Mutating a minibinder against the toxin RelE

The target was the addiction module toxin RelE from Betaproteobacteria: MPKRTAPSKAASTAAPPVAEARVFKTAWFARAARKRGITDPELCKAMKEVMEGKADPLGGGVWKKRLNDNMDRSIIAAKGEKNWIFMFLFMKKDRENIDKAEETHFKKLAGSYALLTPAAITALLKSSDFVEICHEEC

The starting design was a helical minibinder of 64 residues: ARAGETPGETRRRHARLRRELNRVADENPGDPMAVMAVVVEAAEGSDADDIAAILHLIRKALER

Modelled complex:
């Protein structure tokens, strides 16, 4: 058998941060999406587009995205370092947009989500307050 | 938890918050934004574990 020298490749390979992203729905968002027939694959496609910047940044890690398959529905999402959380779903027939006070509240809520540790997220998943999606399609 | 808060103080703060969230949800049916506004203020200055507990209270209030 010929000698085999282990590769000395230093850990210079960096995966894109998007490949390590985790995507969650709050329980309330999940209920709202289910009521309106919005499927997890549809949400995962939308979040991938948000991650690519194909959405409206509201600042403070908050993004608004119109759903591609039906332009009369919009979602509000929070971006953390690795975590992306669907926070709110609204229909154009119910409201034209979120207002400035609501935008401020979403920004503060996104800040709170950014503080969640892996242990805190595990607890939220165990209690079903968060639902994780897109673990293979994001 | 918050800085300088005992476990008993935390439990009392969460109990007060739960009652407030329930009241706000009852007064604003179909409007999760009213509940979220209370939560945003309640979570200010909290650590990750406290934030998770507060988020659980939101779900309980909205599911009533």
């Amino acid at each position: 058998m010929p000698k085999r020298t282990a590769p000395s490749k230093a850990a210079s390979t960096a995966a894109p941060p998007v490949a390590e992203a985790r995507v969650f729905k709050t329980a309330w968002f999940a209920r709202a999406a289910r009521k309106r027939g919005i499927t997890d694959p549809e949400l995962c496609k939308a979040m991938k587009e948000v991650m690519e910047g194909k959405a409206d940044p509201l600042g403070g890690g908050v993004w608004k995205k119109r759903l591609n398959d039906n332009m009369d529905r919009s979602i509000i999402a929070a971006k953390g370092e690795k975590n992306w959380i669907f926070m709110f779903l609204f229909m154009k027939k119910d409201r034209e947009n979120i207002d400035k006070a609501e935008e401020t509240h979403f920004k503060k809520l996104a800040g709170s989500y950014a503080l969640l540790t892996p242990a805190a997220i595990t607890a939220l998943l165990k209690s079903s307050d968060f639902v994780e999606i897109c673990h293979e399609e994001c | 938890a918050r800085a300088g808060e005992t476990p008993g103080e935390t439990r009392r703060r969460h109990a007060r918050l739960r009652r407030e969230l329930n009241r706000v949800a009852d007064e604003n049916p179909g409007d999760p934004m009213a509940v979220m506004a209370v939560v945003v203020e309640a979570a200010e200055g909290s650590d990750a574990d406290d934030i998770a507990a507060i988020l659980h209270l939101i779900r309980k209030a909205l599911e009533r």

The binder met RelE through its second and third helices. The second lay against target Trp28, Phe88 and the helix running from Glu102 to Leu109. The third covered a largely nonpolar stretch from target Ser112 to Leu124, then reached Asp129 and Trp28. Every structure and every statement about binding here came from computation, with no experimental measurement behind it. Each step mutated the best design so far, which we will call the parent, and was compared with it.

1. We began with Met36Gly, in the binder's second helix, where the methionine rested against target Phe106. The mutation was predicted to destabilize the complex, and the parent stayed. Glycine kept no lasting contact with RelE. Removing the side chain probably uncovered part of the aromatic ring, and glycine's flexibility may also have weakened the helix.

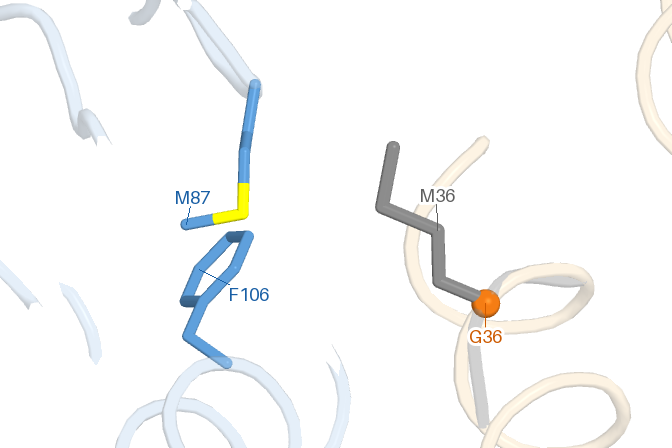
Binder Met36Gly beside target Met87 and Phe106, with the old side chain gray, the new one orange and target residues blue. These views use one predicted model apiece and draw its polar contacts as dashes; a bond that most other predictions lack is treated as absent in the text.

2. Next came Ala37Gly with Ile51Met. Binder Ala37 touched target His105, while Ile51, in the third helix, sat against Ser112, Leu115 and Leu116. The pair was predicted to destabilize the complex and was dropped. Gly37 only grazed His105, Met51 traded Leu115 for Tyr113, and binder Leu55 picked up target Phe130. Either the helix glycine or the altered packing could have been responsible.

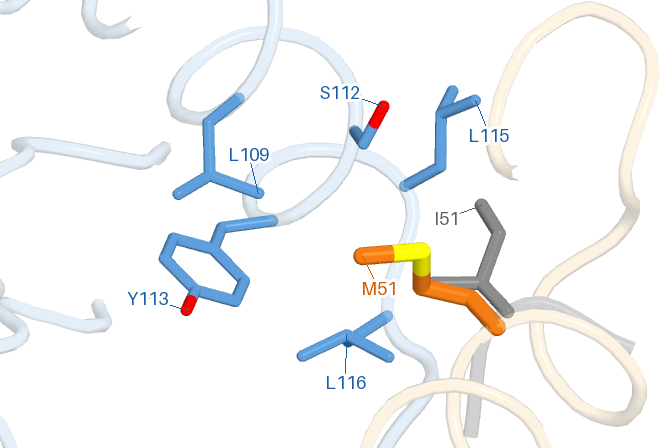
Ile51Met among target Ser112, Tyr113, Leu115 and Leu116.

3. This step combined Ala37Val, opposite target His105, with Leu55Asp, where the binder's leucine lay against target Tyr113 and Leu124. The prediction was a strongly destabilized complex, so neither was kept. Val37 still met His105, and Asp55 retained both neighbors, even hydrogen bonding to Tyr113, while binder Pro32 lost target Phe88. Burying a carboxylate plausibly cost more than a hydrogen bond could repay, although the valine may have contributed.

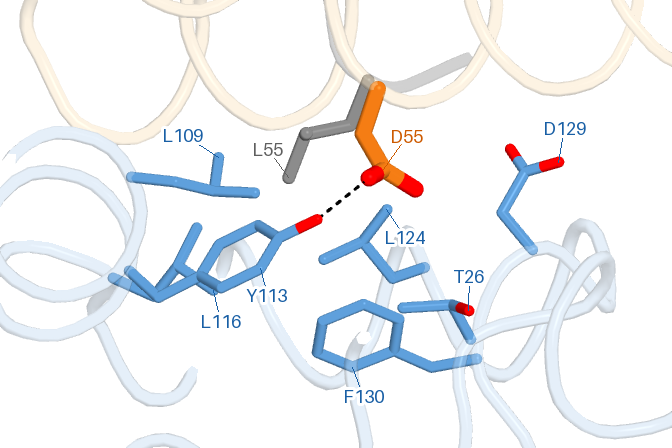
Leu55Asp with target Tyr113, Leu124 and nearby residues.

4. Ala52Trp and Leu55Tyr placed aromatic rings on adjacent turns of the binder's third helix. Both original residues touched target Leu124, and Leu55 also touched Tyr113. Together the mutations were predicted to destabilize the complex severely, and they were discarded. The binder could no longer be placed reliably on RelE, leaving no new contacts to interpret. Crowding was a reasonable guess, but neither ring could be singled out.

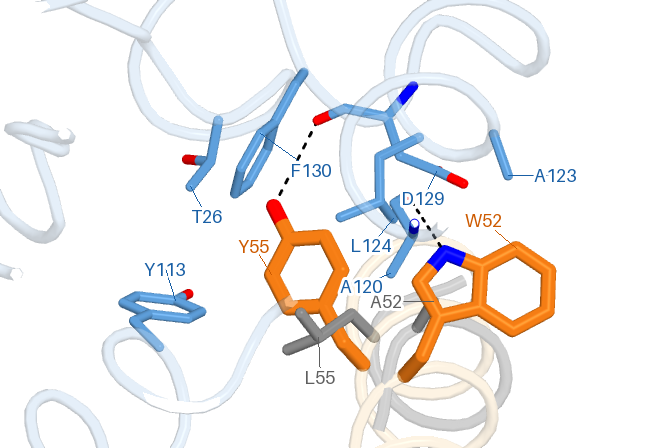
Ala52Trp and Leu55Tyr near target Tyr113, Ala120 and Leu124.

5. Ile51Glu changed only the binder residue nestled against target Ser112, Leu115 and Leu116. It was predicted to destabilize the complex greatly, and isoleucine stayed. Here too, the modelled binding arrangement was uncertain. The likely trouble was a charge facing two leucines, which could offer nothing to replace the water a glutamate sheds on burial.

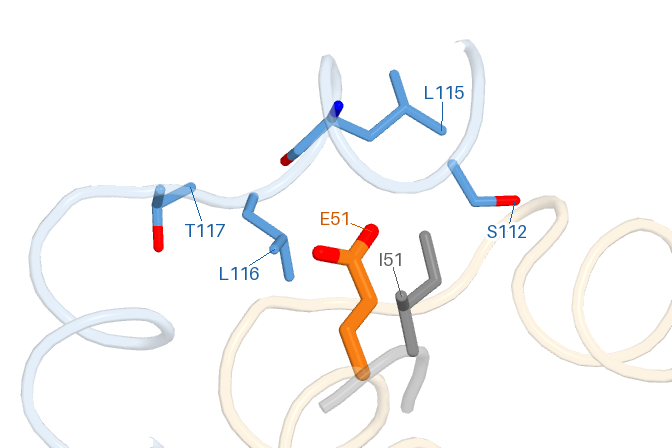
Ile51Glu beside target Ser112, Leu115, Leu116 and Thr117.

6. Near the binder's C terminus, Leu62Val shortened a side chain that leaned on target Trp28. Predicted stability was essentially unchanged, and the parent was retained. Valine gave up Trp28 and merely brushed target Arg31, suggesting that this contact at the rim contributed little.

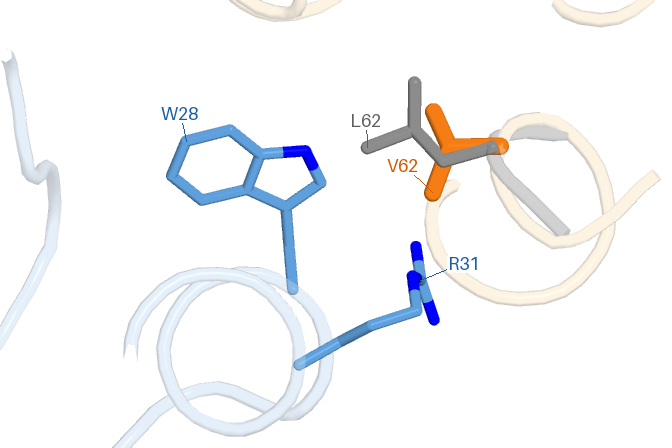
Leu62Val with target Trp28 and Arg31.

7. His56Thr replaced a third-helix residue that lay against target Asp129 and hydrogen bonded to it. The complex was predicted to be about as stable as before, so histidine remained. Threonine preserved both interactions, while at target Trp28, binder Ile58 gained a contact and Pro32 lost one. A hydroxyl apparently served the aspartate as well as the histidine ring had.

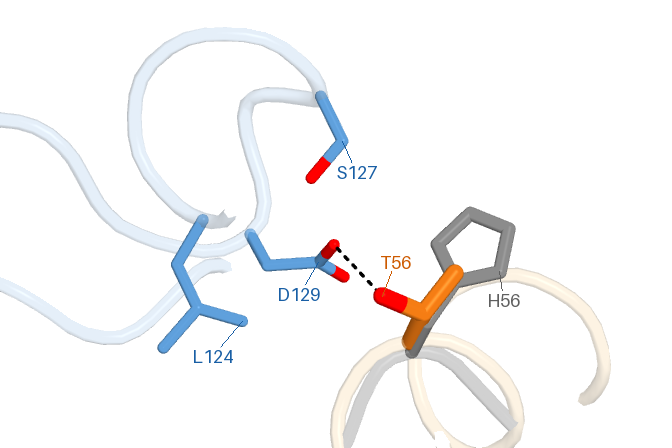
His56Thr near target Leu124, Ser127 and Asp129.

8. Leu62Arg returned to the binder leucine that rested on target Trp28. This mutation left the predicted stability about level and was not adopted. Arginine also lay against the tryptophan, as its long, flat-ended side chain often does. The position was probably exposed enough for the charge to stay in water.

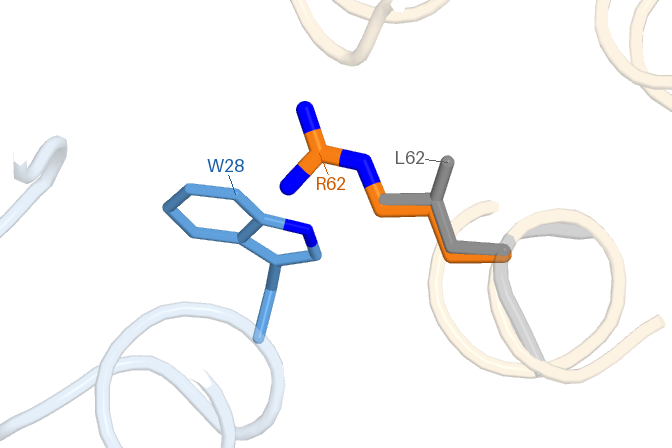
Leu62Arg beside target Trp28.

9. Ala48Tyr and Ala52Val enlarged two alanines in the binder's third helix. The first touched target Leu116 and Thr117, and the second Leu124. A large destabilization of the complex was predicted, and both alanines stayed. Tyr48 kept Thr117 but lost Leu116, while Val52 added Ala120. The extra bulk may have held the helix away from RelE, though the cost could not be divided between the mutations.

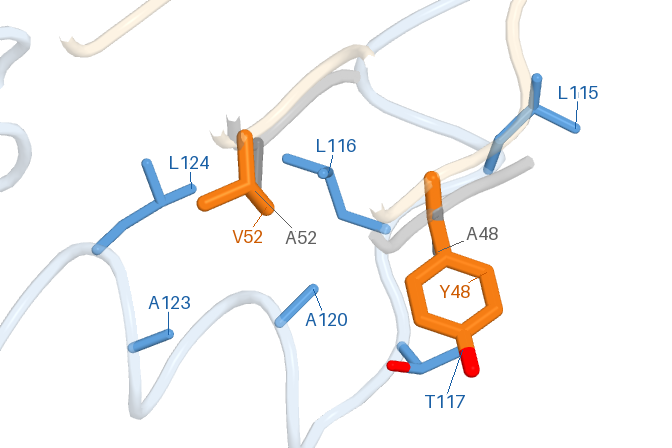
Ala48Tyr and Ala52Val facing target Leu116, Thr117, Ala120 and Leu124.

10. Glu63Asp shortened the binder's penultimate residue, which had only a glancing contact with target Arg31. It was predicted to make no appreciable difference to the complex, and the parent stood. Aspartate did form a salt bridge with Arg31, but an exposed ion pair at a helix end competes with water and may be worth little.

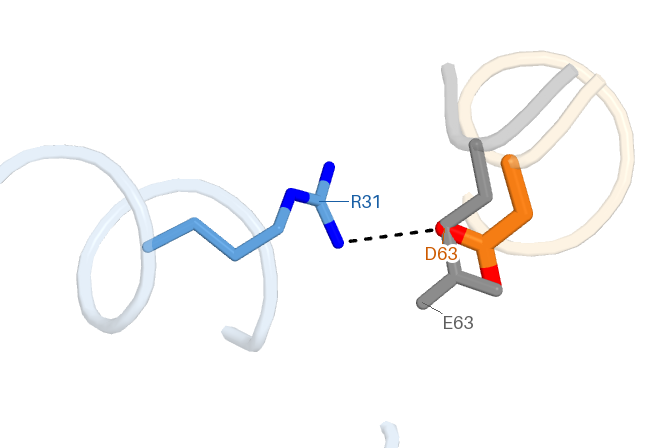
Glu63Asp opposite target Arg31.

11. Glu63Gln removed the charge from that same binder residue, at the fringe of target Arg31. Predicted stability again hardly moved, and glutamate was kept. Glutamine made a similarly faint contact, so the interface seemed not to depend on a charge here.

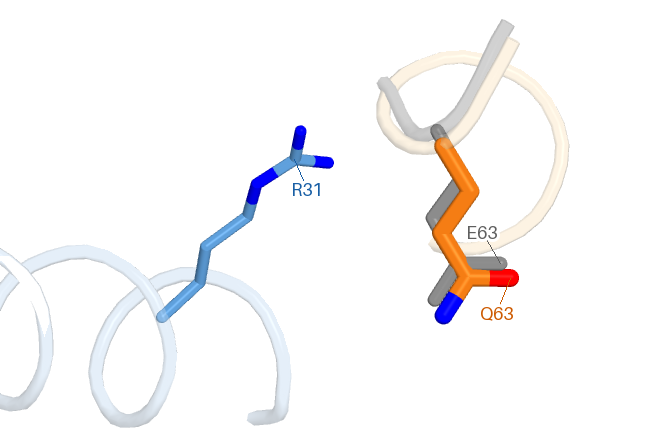
Glu63Gln near target Arg31.

12. Ala48Arg put a long, charged side chain where the binder's methyl group met target Leu116 and Thr117. The mutation was predicted to destabilize the complex and was set aside. Arginine touched Leu115 and Thr117, and Leu116 lost binder Ile51 as well, gaining Leu55 instead. As with tyrosine, a larger residue at 48 seemed to disturb the close fit around Leu116.

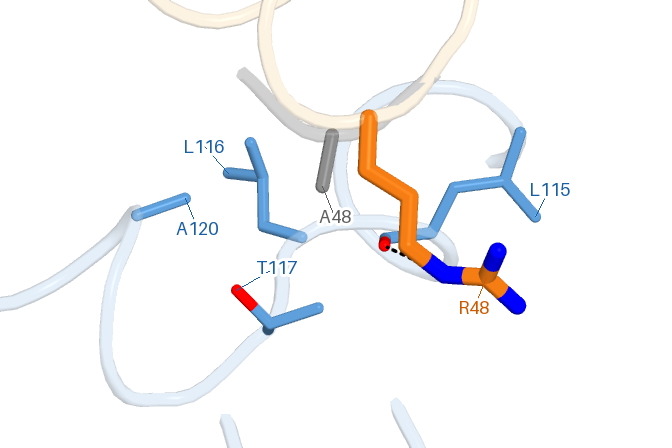
Ala48Arg among target Leu115, Leu116, Thr117 and Ala120.

13. Ala43Leu lengthened a residue in the binder's second helix that scarcely reached target Ser112. It was predicted to stabilize the complex, and this design became the parent. Leucine made a proper contact with Ser112, probably filling space that alanine had left open, and it suited a helix well.

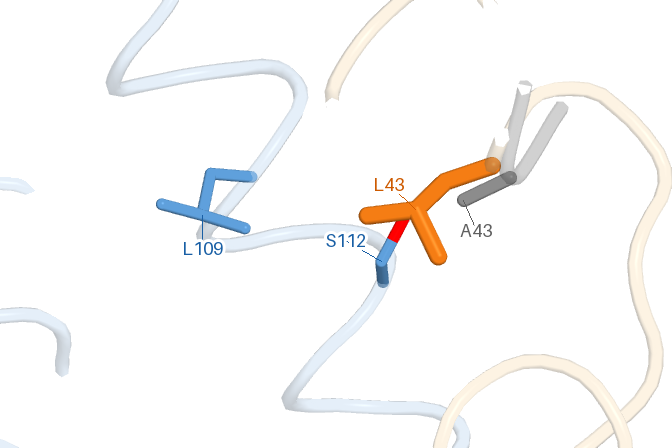
Ala43Leu with target Leu109 and Ser112.

14. Gly8Ala was paired with Met36Ile. Gly8, in the binder's first helix, had no persistent contact with RelE, while Met36 in this parent touched target His105, Phe106 and Leu109. The pair was predicted to stabilize the complex, and both were carried forward. Ala8 remained clear of the target, and Ile36 only skimmed those residues and Trp28. Elsewhere, binder Glu41 gained a salt bridge with target Lys108, and binder Ile58 met Trp28. Alanine may have firmed up its helix, or isoleucine may have let the surfaces settle differently, but their effects were not separated.

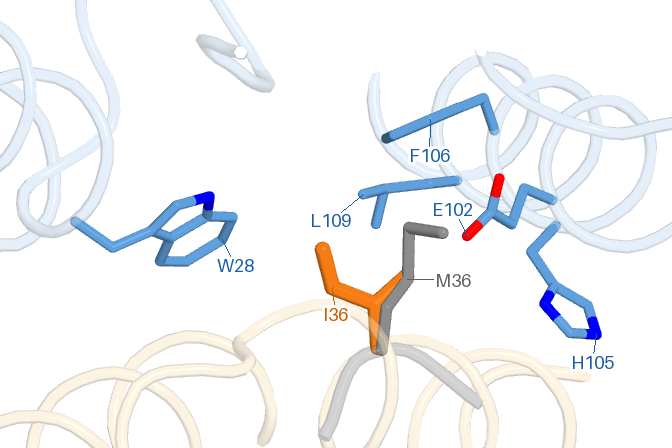
Met36Ile among target Trp28, His105, Phe106 and Leu109.

15. Ile58Tyr changed the third-helix residue that now rested on target Trp28. The prediction was a further stabilization of the complex, making this the new parent. Yet tyrosine held no consistent contact with RelE, so the contacts did not explain the gain. An effect on the binder's own fold was possible.

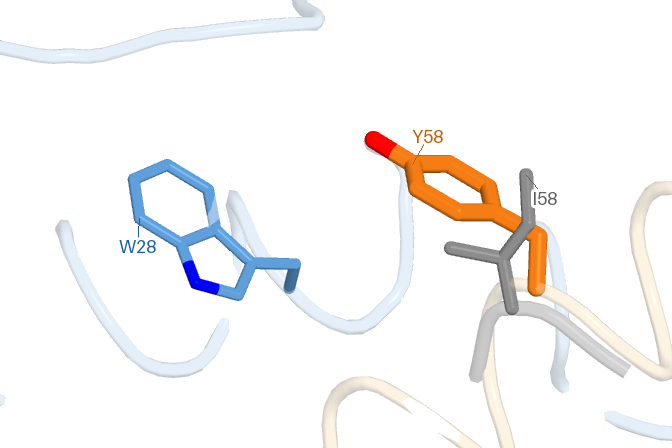
Ile58Tyr and target Trp28.

16. Met33Leu altered the second-helix residue lodged against target Phe88, Glu102 and Phe106. The complex was predicted to be neither more nor less stable to any real extent, and methionine stayed. Leucine kept the same neighbors, suggesting that a nonpolar side chain of about this size was sufficient.

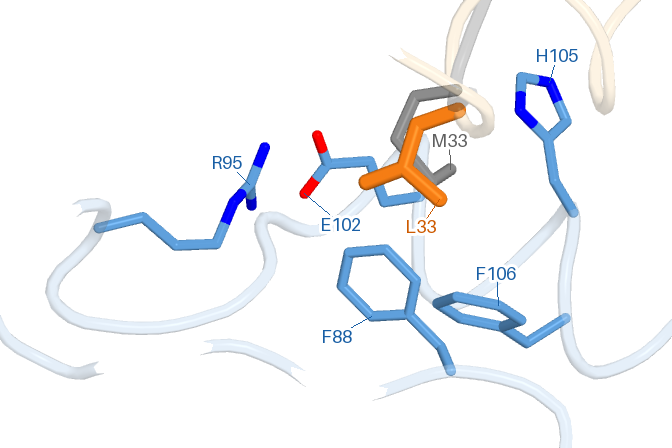
Met33Leu with target Phe88, Glu102 and Phe106.

17. Val40Tyr introduced a ring where the binder's valine fitted against target His105, Lys108 and Leu109. It was predicted to destabilize the complex sharply and was rejected. Tyrosine retained His105 and Lys108 but lost Leu109. It was probably too long to sit where valine had, and so gave up the most hydrophobic of those partners.

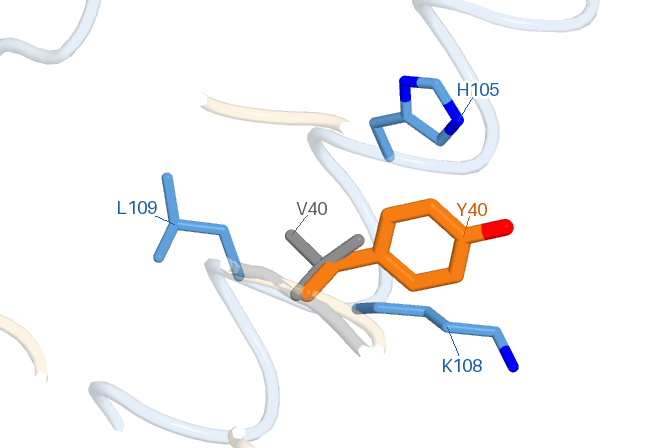
Val40Tyr against target His105, Lys108 and Leu109.

18. Leu55Phe exchanged one hydrophobic binder side chain for another at target Tyr113 and Leu124. The swap was predicted to destabilize the complex, so leucine remained. Phenylalanine kept Tyr113 but moved from Leu124 to Leu109, which binder Ile36 also engaged more fully. Binder Arg59 lost the hydrogen bond it made in the parent to the backbone of target Ser128. Shape evidently mattered along with hydrophobicity, the ring perhaps nudging the third helix out of position.

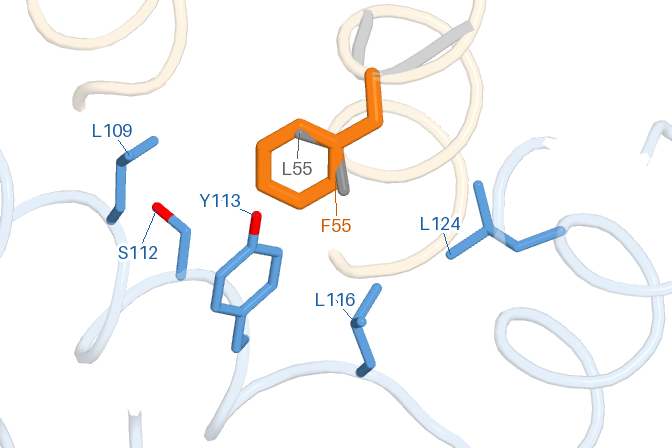
Leu55Phe among target Leu109, Tyr113 and Leu124.

19. Ala52Leu enlarged the binder alanine facing target Leu124. Destabilization of the complex was predicted, and the parent was kept. Leucine added Ala120, and binder Asp31 formed a salt bridge with target Arg95. However, binder Leu43 lost Ser112, and binder Ala48 lost Leu116 and Thr117. The larger side chain likely acted as a wedge, consistent with the earlier pairs containing valine or tryptophan here.

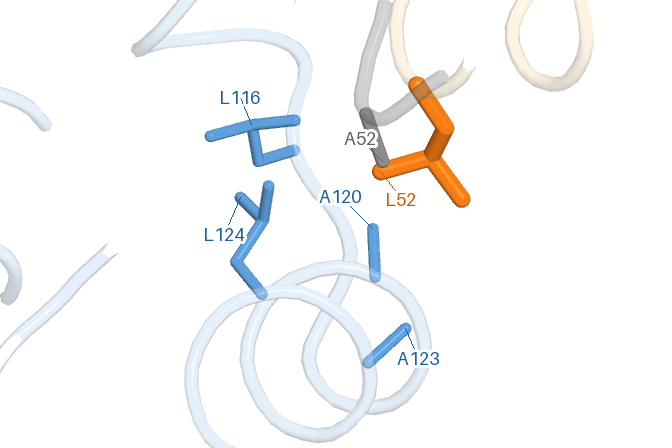
Ala52Leu beside target Leu116, Ala120, Ala123 and Leu124.

The best design was the one from step 15, carrying Gly8Ala, Met36Ile, Ala43Leu and Ile58Tyr: ARAGETPAETRRRHARLRRELNRVADENPGDPMAVIAVVVEALEGSDADDIAAILHLYRKALER

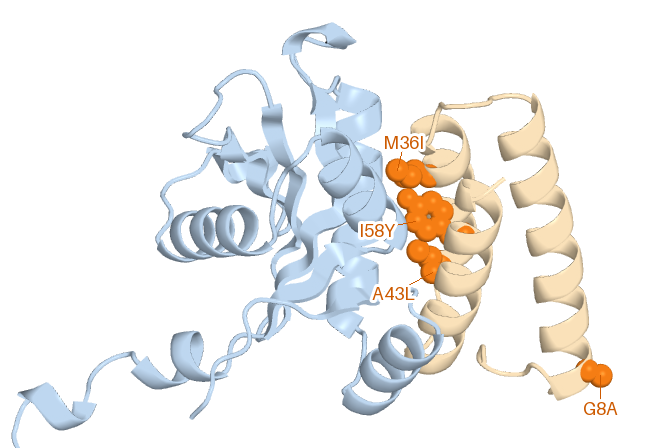
The whole final complex, with RelE pale blue, the binder pale orange and the side chains that differ from the start as orange spheres.

This design was predicted to form a far more stable complex than the starting one, with a confidently modelled interface. So what did RelE want from a binder?

The predictions favored a closely fitted nonpolar face. On the binder's second helix, Pro32 met target Trp28, methionine or leucine at 33 covered Phe88 and Phe106, compact Val40 reached Leu109, and leucine at 43 extended the contact to Ser112. Position 36 did well with isoleucine, though only as part of a pair. On the third helix, the predictions favored small alanines at 48 and 52, with aliphatic Ile51 and Leu55 against target Leu115, Leu116, Tyr113 and Leu124.

The polar anchor was target Asp129. It took a hydrogen bond from histidine or threonine at binder position 56 and a salt bridge from binder Arg59, which also bonded to the backbone of target Ser127 and Ser128 but was never varied. Binder positions 62 and 63 tolerated the mutations tried, while Tyr58 was favored without a clear explanation.

The predictions argued against glycine at binder position 36, a negative charge at 51 and probably at 55, aromatic rings at 40 or 55, and added bulk at 48 or 52. Extra size helped where there seemed to be room, as at 43, while a new salt bridge was no guarantee of a more stable predicted complex.